# Reading a minibinder's interface with an N-acetyltransferase domain, swap by swap

The target is an N-acetyltransferase domain-containing protein from Pseudomonadota, and the binder is a 63-residue minibinder. Enzymes of this family typically move an acetyl group from acetyl-CoA to an acceptor.

Target sequence: MSTASPIAAIRLAPVAPADRDRLAALAVAPDQAGFVASNAASLEEADEDPDARPRALWLSDGPGSAERLVGFLMYEAPSGDTEARIYRLMIDRAEQGRGLGKAALQAVLGEIRALAHIQEISICYDPGNAAARHMYGQAGFVEEGLDEDGEMIARLLWPKI

Starting binder sequence: MSPEDLRLFRLLKRLRRKIFSGRSDRERLIRAFFEFREKYGDNPVFQDFVERSPKAIAILLYG

Modelled complex:
């Protein structure tokens, strides 16, 4: 009907070394714990993978407000590949229910779309994770099927395919 | 990168990701790693993966 008011602004930033412990301490809601790899594991993965782009999610509640760390995401966009892949996206339990996951997704899609060499984005998630399926489906990801571990693969393509 | 090398590159990145996620059957990942080594041990893409992935390999083989 009417457009929703803009939700609070999410800013994606590289993970500063000083923030790693804070990010590792963030938690998802209990019903999501089985669906999301830990932030600590994701950061260790990024330490070995030069194509990985871990991002802290900072929230500003308004002009002049101090930013608050509310989540984490990680994607890759290798220079030798036309496919980007979103590995992780989580919002801290205390901040959930405010549309921040959708805002974070739109922000990372914007960041990835700015990369000239990327033509498509994929994601893996547990097919039992209804919140993830809904969010990615609303963003235009199309489910392609399960991998050998039973995780769903979904893909978003750019218009000029 | 050749189409075959790109496919191997993507498969190895996926293997690394599954090792760190801890959500896959560890025995399946071990078999996959050694099958890659057997088939692609002389391929520079595989050699680079091994060189760059000391923690992933330690997790996979030693917990």

Nothing here was made or tested in a laboratory: structures and binding effects alike are computed predictions.

The site is rich in acids. On the target, E44, E45 and E48 lie on helices, D49, D51 and D81 in loops, E76 and E151 on strands, and D147, E148 and D149 close together near the far edge. The starting binder faces them mostly with helix 1, where K13, R14, R16 and K18 form salt bridges and F20 rests on the E44/E45/E48 helix. R23 and S24, in the loop that follows, and R28, on helix 2, reach the far edge, while K55 and A56 on helix 4 meet E48.

Each candidate is built on the reference, meaning the best design so far, which at first is the starting binder.

## 1. F20L

Is F20L something I'd regret ordering, binding-wise? Probably; predicted binding gets worse, and the reference stays as it is. At the end of helix 1, F20 lies against the target's E44, E45 and E48. L20 keeps only E45, and the binder's R23 loses its contact with F35. A likely reason is size: leucine is smaller than phenylalanine and covers less of this helix.

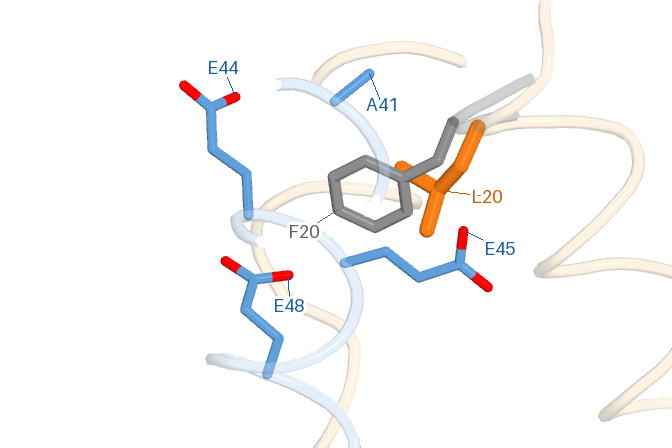
Close-up of F20L, with the old side chain in gray, the new one in orange and the target's A41, E44, E45 and E48 in blue. Dashes in these pictures mark polar contacts in a single prediction; the description keeps to bonds found in a majority of the models.

## 2. R10K

Does R10K impair binding of this binder to the target? No, it is predicted to improve binding, so K10 joins the reference. Position 10 is on helix 1, and lysine keeps arginine's salt bridge with the target's D81. Nearby, R16 gains a side-chain hydrogen bond to the backbone of E48, while L6, F9 and K13 each lose a contact. With gains and losses mixed, the contacts don't clearly explain the improvement.

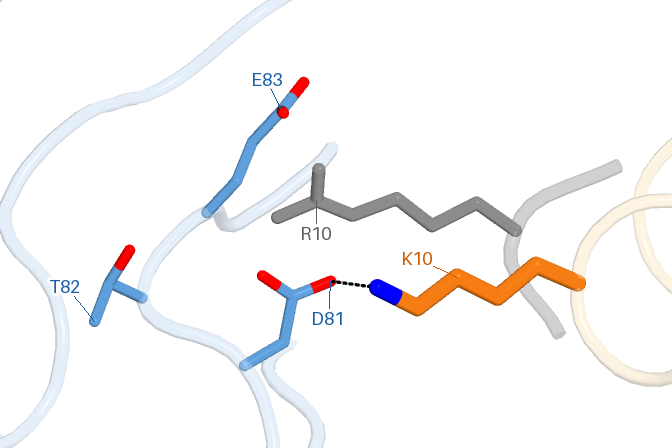
Close-up of R10K with the target's D81, T82 and E83.

## 3. F20Y/R23K/D25Y

Does the F20Y/R23K/D25Y variant outperform the reference at binding? Yes, it is predicted to outperform, and all three swaps are carried forward. Y20 keeps the contacts of F20, adds the target's A41 and forms a hydrogen bond with E48. In the loop, K23 keeps the salt bridge with E151 and bonds to the backbone of F35. Y25 lies against D149 and E151, where D25 made little contact. Tyrosine at 20 plausibly helps by pairing an aromatic ring with a polar group, but the swaps came together, so none can be credited alone.

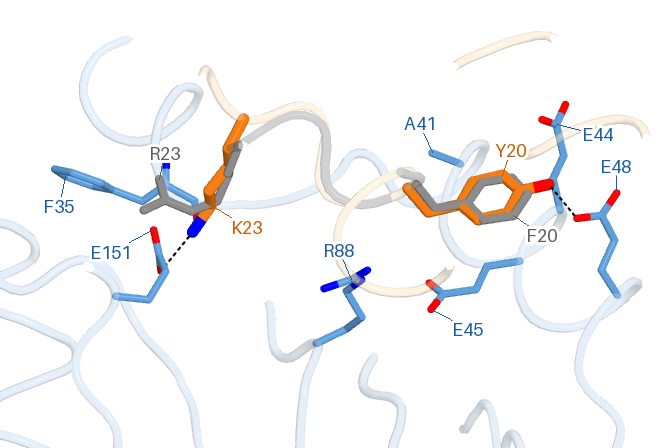
Close-up of F20Y and R23K with the target's F35, A41, E44, E45, E48, R88 and E151.

## 4. R7E

Would the R7E variant bind the target weaker than the reference, or stronger? Probably neither; the two are predicted to be roughly equal, and the reference keeps R7. This helix 1 residue has no lasting contact with the target, before or after. Even a reversed charge seems to matter little here, presumably because no target residue is near enough to feel it strongly.

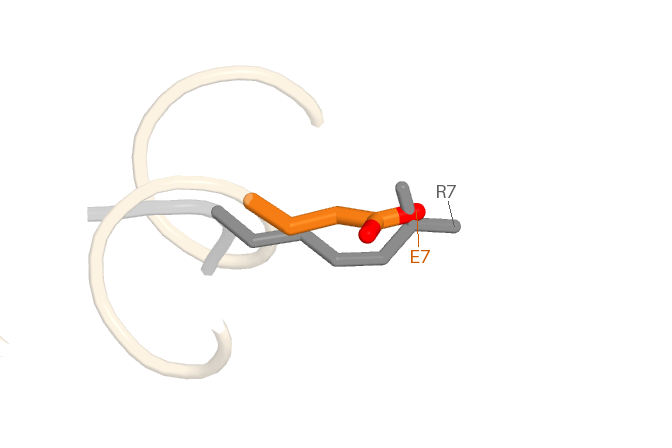
Close-up of R7E, where no target residue is close enough to be drawn.

## 5. R28A

Is R28A something I'd regret ordering, binding-wise? Probably; binding is predicted to get worse, and R28 stays. From helix 2, R28 forms salt bridges with the target's E148 and D149. A28 reaches neither, and the neighboring K23 and Y25 each lose a contact as well. The simplest inference is that alanine, short and uncharged, leaves two acids without a partner.

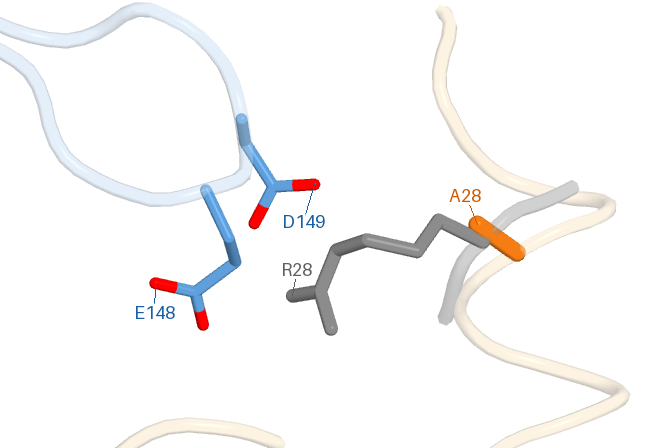
Close-up of R28A with the target's E148 and D149.

## 6. K18I

Does K18I impair binding of this binder to the target? Yes, binding is predicted to be badly impaired, and K18 stays. On helix 1, K18 forms salt bridges with the target's D147 and D149, while I18 only grazes D149. R14 picks up a salt bridge with D149, but R17 loses its own with E76. Isoleucine has no charge to offer this acidic patch, which probably accounts for much of the drop.

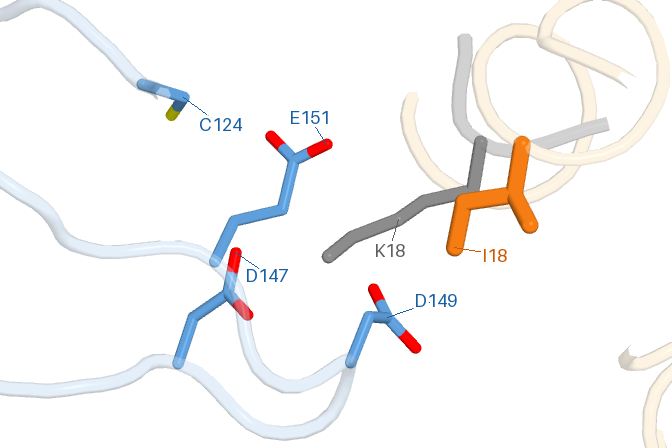
Close-up of K18I with the target's C124, D147, D149 and E151.

## 7. K23R/R28T/K55Q

Does the K23R/R28T/K55Q variant outperform the reference at binding? No, it is predicted to underperform, and none of the swaps is kept. R23 holds the salt bridge with the target's E151 and the bond to the backbone of F35. T28 loses every contact R28 had with E148 and D149. On helix 4, Q55 keeps its backbone hydrogen bond to E48 but leaves E44. The missing charge at 28 may weigh most, though this combination can't separate the three.

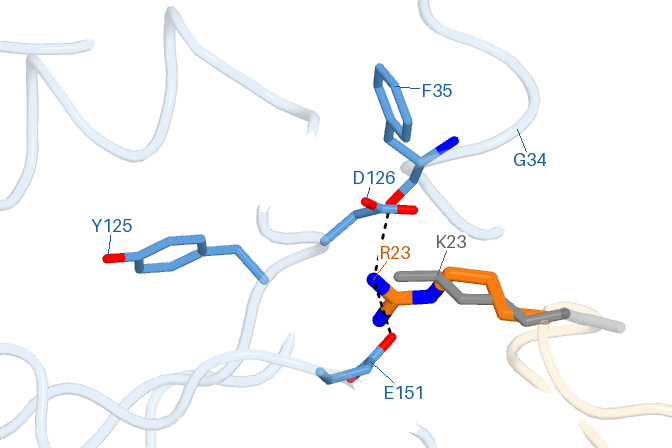
Close-up of K23R with the target's G34, F35, Y125, D126 and E151.

## 8. K13F

Would the K13F variant bind the target weaker than the reference, or stronger? Weaker, most likely, by the prediction, so K13 stays. Midway along helix 1, K13 forms salt bridges with the target's D51 and E76. F13 instead lies against E76, R85 and Y87. Elsewhere, L6, F9 and K10 gain contacts, but R14 loses its salt bridges with D147 and E148. A ring adds contact area, yet it can't answer the acids' charge, which is a reasonable explanation for the loss.

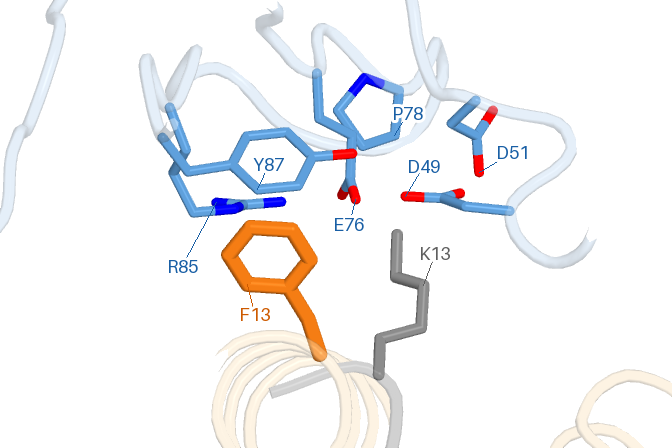
Close-up of K13F with the target's D49, D51, E76, P78, R85 and Y87.

## 9. K23R/R28A/S53F

Is K23R/R28A/S53F something I'd regret ordering, binding-wise? Probably; predicted binding is worse, and the reference is unchanged. R23 turns from the target's F35 and E151 to a salt bridge with D126. A28 gives up the salt bridges with E148 and D149. F53, in the loop before helix 4, gains contact with E48 and D49. That new contact doesn't appear to make up for the rest, though the share of each swap stays unknown.

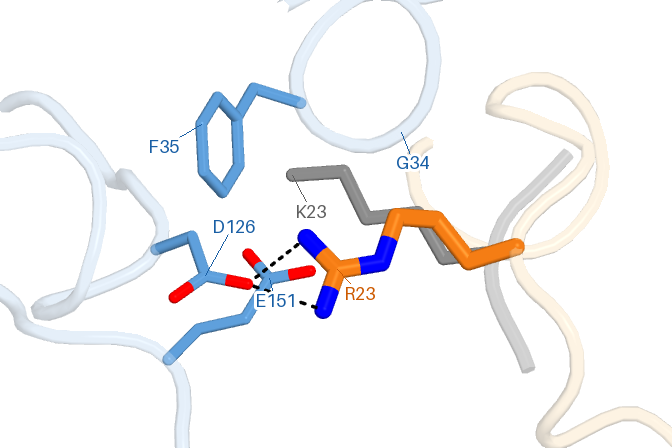
Close-up of K23R with the target's G34, F35, D126 and E151.

## 10. K13N/L29F/A56L

Does K13N/L29F/A56L impair binding of this binder to the target? Yes, binding is predicted to be strongly impaired, and the reference stands. N13 loses the salt bridges with the target's D51 and E76. F29, on helix 2, gains contact with D149, and L56, on helix 4, keeps its backbone hydrogen bond to E48. Losing the charge at 13 is a plausible cause, but the other two swaps may contribute.

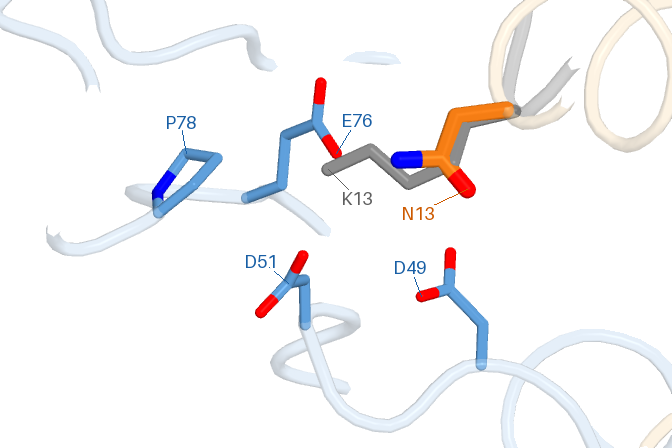
Close-up of K13N with the target's D49, D51, E76 and P78.

## 11. K10R

Does the K10R variant outperform the reference at binding? No, it is predicted to underperform, so K10 stays. R10 keeps the salt bridge with the target's D81 and adds one with E83, but it also sits close to R85. R16 loses its contacts with E48, and Y20 loses A41. Two positive charges side by side repel, which may offset what R10 gains.

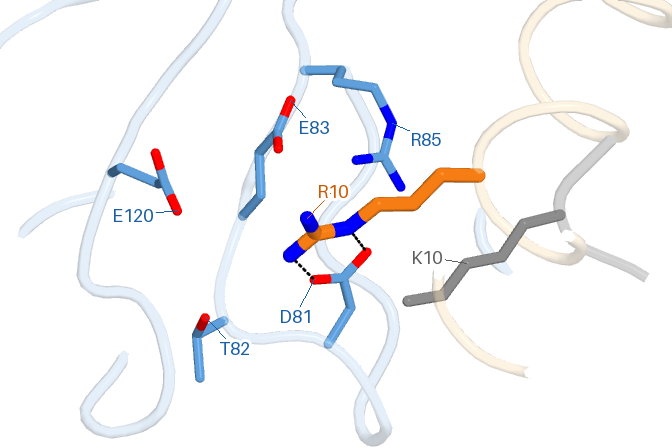
Close-up of K10R with the target's D81, T82, E83, R85 and E120.

## 12. K13E

Would the K13E variant bind the target weaker than the reference, or stronger? Much weaker, most likely, by the prediction, and K13 stays. Both of K13's salt bridges, with the target's D51 and E76, disappear, and E13 ends up near D49, another acid. R16 loses its salt bridge with D49 too. Like charges repel, so an acid facing acids is the probable culprit.

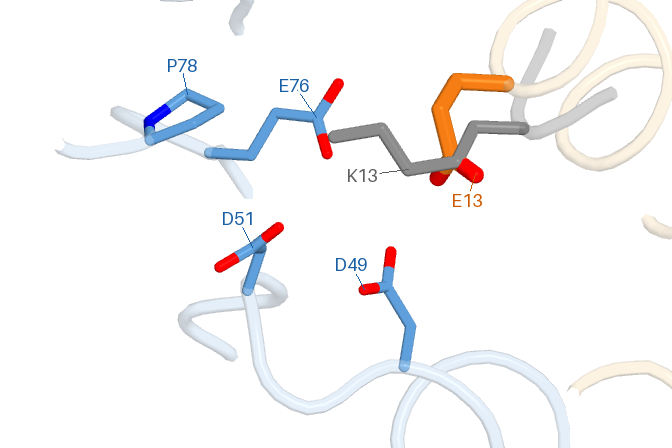
Close-up of K13E with the target's D49, D51, E76 and P78.

## 13. R17A/Y25K/L29A

Is R17A/Y25K/L29A something I'd regret ordering, binding-wise? Probably; binding is predicted to get far worse, and no swap is kept. On helix 1, A17 keeps contact with the target's Y87 and a backbone hydrogen bond to R88, but loses the salt bridge with E76. K25 hardly meets D149 and no longer reaches E151, while position 29 had little contact to lose. The lost charge at 17 may matter, but the three swaps can't be told apart.

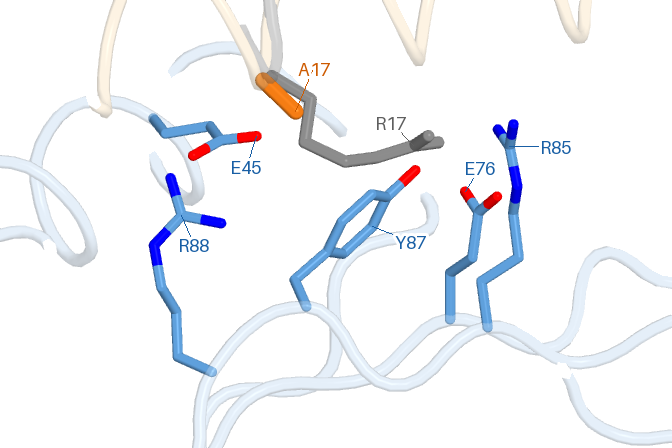
Close-up of R17A with the target's E45, E76, R85, Y87 and R88.

## 14. Y20M

Does Y20M impair binding of this binder to the target? Yes, binding is predicted to be severely impaired, and Y20 stays. M20 still touches the target's E44 and E45, but contact with A41 and E48 is gone, along with the hydrogen bond to E48. Methionine has neither an aromatic ring nor a hydroxyl group, which fits the loss.

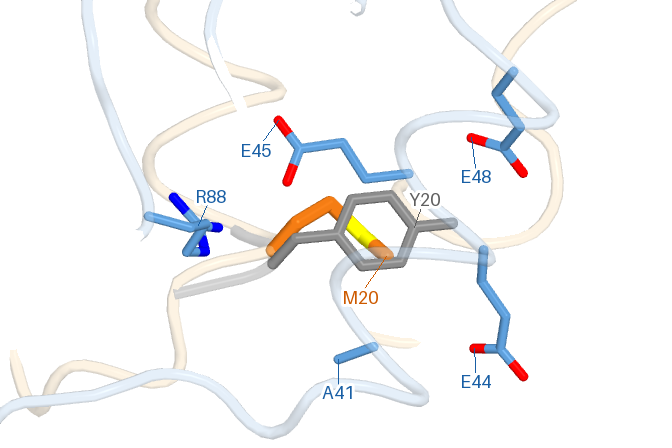
Close-up of Y20M with the target's A41, E44, E45, E48 and R88.

## 15. L11E

Does the L11E variant outperform the reference at binding? Yes, it is predicted to outperform, and E11 joins the reference. Neither L11 nor E11, on helix 1, has a lasting contact with the target. Elsewhere, K23 gains contact with E151, while R17 loses its salt bridge with E76. The contacts don't explain this improvement.

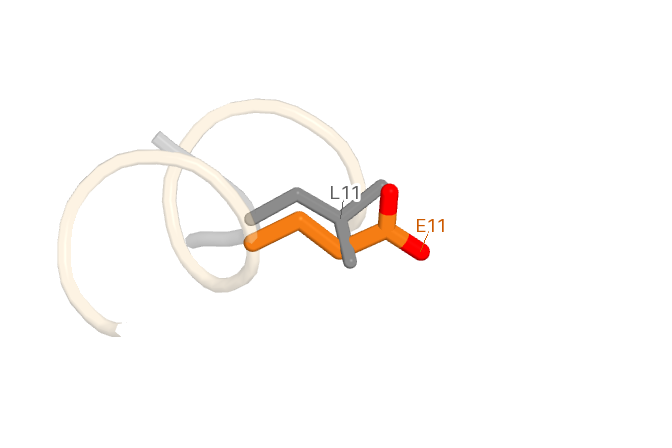
Close-up of L11E, where no target residue is close enough to be drawn.

## 16. R17Y

Would the R17Y variant bind the target weaker than the reference, or stronger? Far weaker, most likely, by the prediction, so R17 stays. R17 lies against the target's R85 and Y87 and has a backbone hydrogen bond to R88. Y17 keeps Y87 and touches R88, but that hydrogen bond is gone, and K18, Y20 and K23 each lose a contact. Giving up a positive charge in such an acidic site is a possible reason, even with R85 close by.

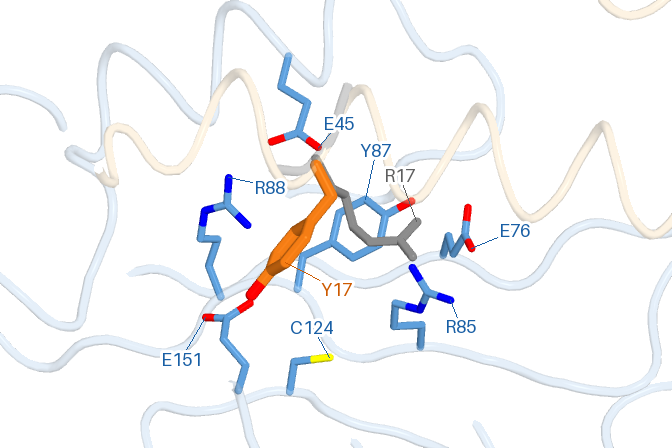
Close-up of R17Y with the target's E45, E76, R85, Y87, R88, C124 and E151.

## 17. K13R

Is K13R something I'd regret ordering, binding-wise? Probably; predicted binding is worse, and K13 remains. R13 keeps the salt bridges with the target's D51 and E76 and adds one with D49. Meanwhile, Y20 loses contact with E48, and K23 with E151. The contacts at 13 itself don't explain the drop, since they only increase.

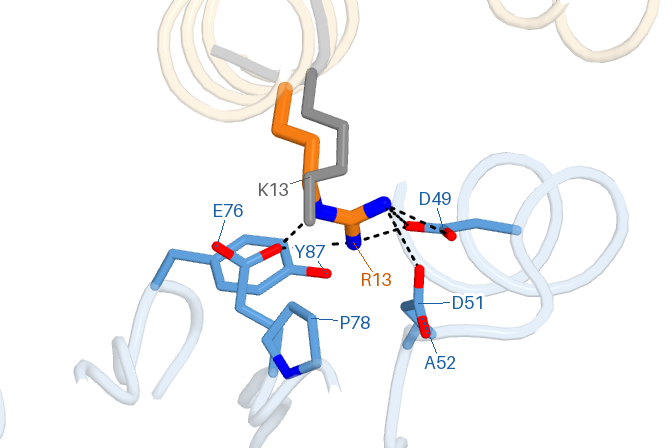
Close-up of K13R with the target's D49, D51, A52, E76, P78 and Y87.

## The final design

The overall best is the reference after L11E. It carries R10K, F20Y, R23K, D25Y and L11E, and is predicted to bind far better than the starting binder.

Final binder sequence: MSPEDLRLFKELKRLRRKIYSGKSYRERLIRAFFEFREKYGDNPVFQDFVERSPKAIAILLYG

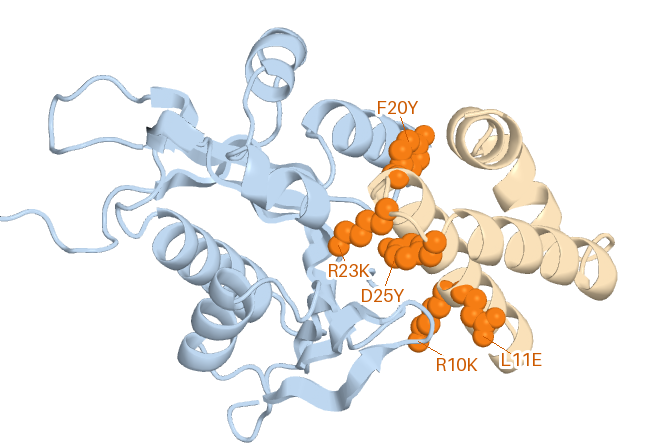
The whole final complex, with the target in pale blue, the binder in pale orange and the side chains that differ from the start as orange spheres.

## What this target wants from a binder

The predictions favor a positively charged helix 1 against the target's acids. Position 13 is the best explored: lysine is preferred over phenylalanine, glutamate and even arginine, and the asparagine combination also fares badly. So charge seems necessary there, but not sufficient. Position 18 wants its lysine near D147 and D149. Position 10 favors lysine over arginine in both directions tried, although both reach D81. Position 17 favors arginine over tyrosine, and the combination containing alanine points the same way.

Position 20 calls for an aromatic side chain against the E44/E45/E48 helix. Leucine and methionine both fall short, and tyrosine looks best, though it arrived with two other swaps.

At the far edge, R28 earns its place beside E148 and D149, as the alanine swap shows on its own. K23 and Y25 belong to the best design, but their separate worth is untested.

What to avoid, then, is removing positive charge where it meets these acids, placing an acid among them, or trimming the ring at 20. More contacts don't guarantee a better prediction, as K13R and K10R show. Positions away from the target can count too: R7E changes little, while L11E helps for reasons the contacts don't reveal.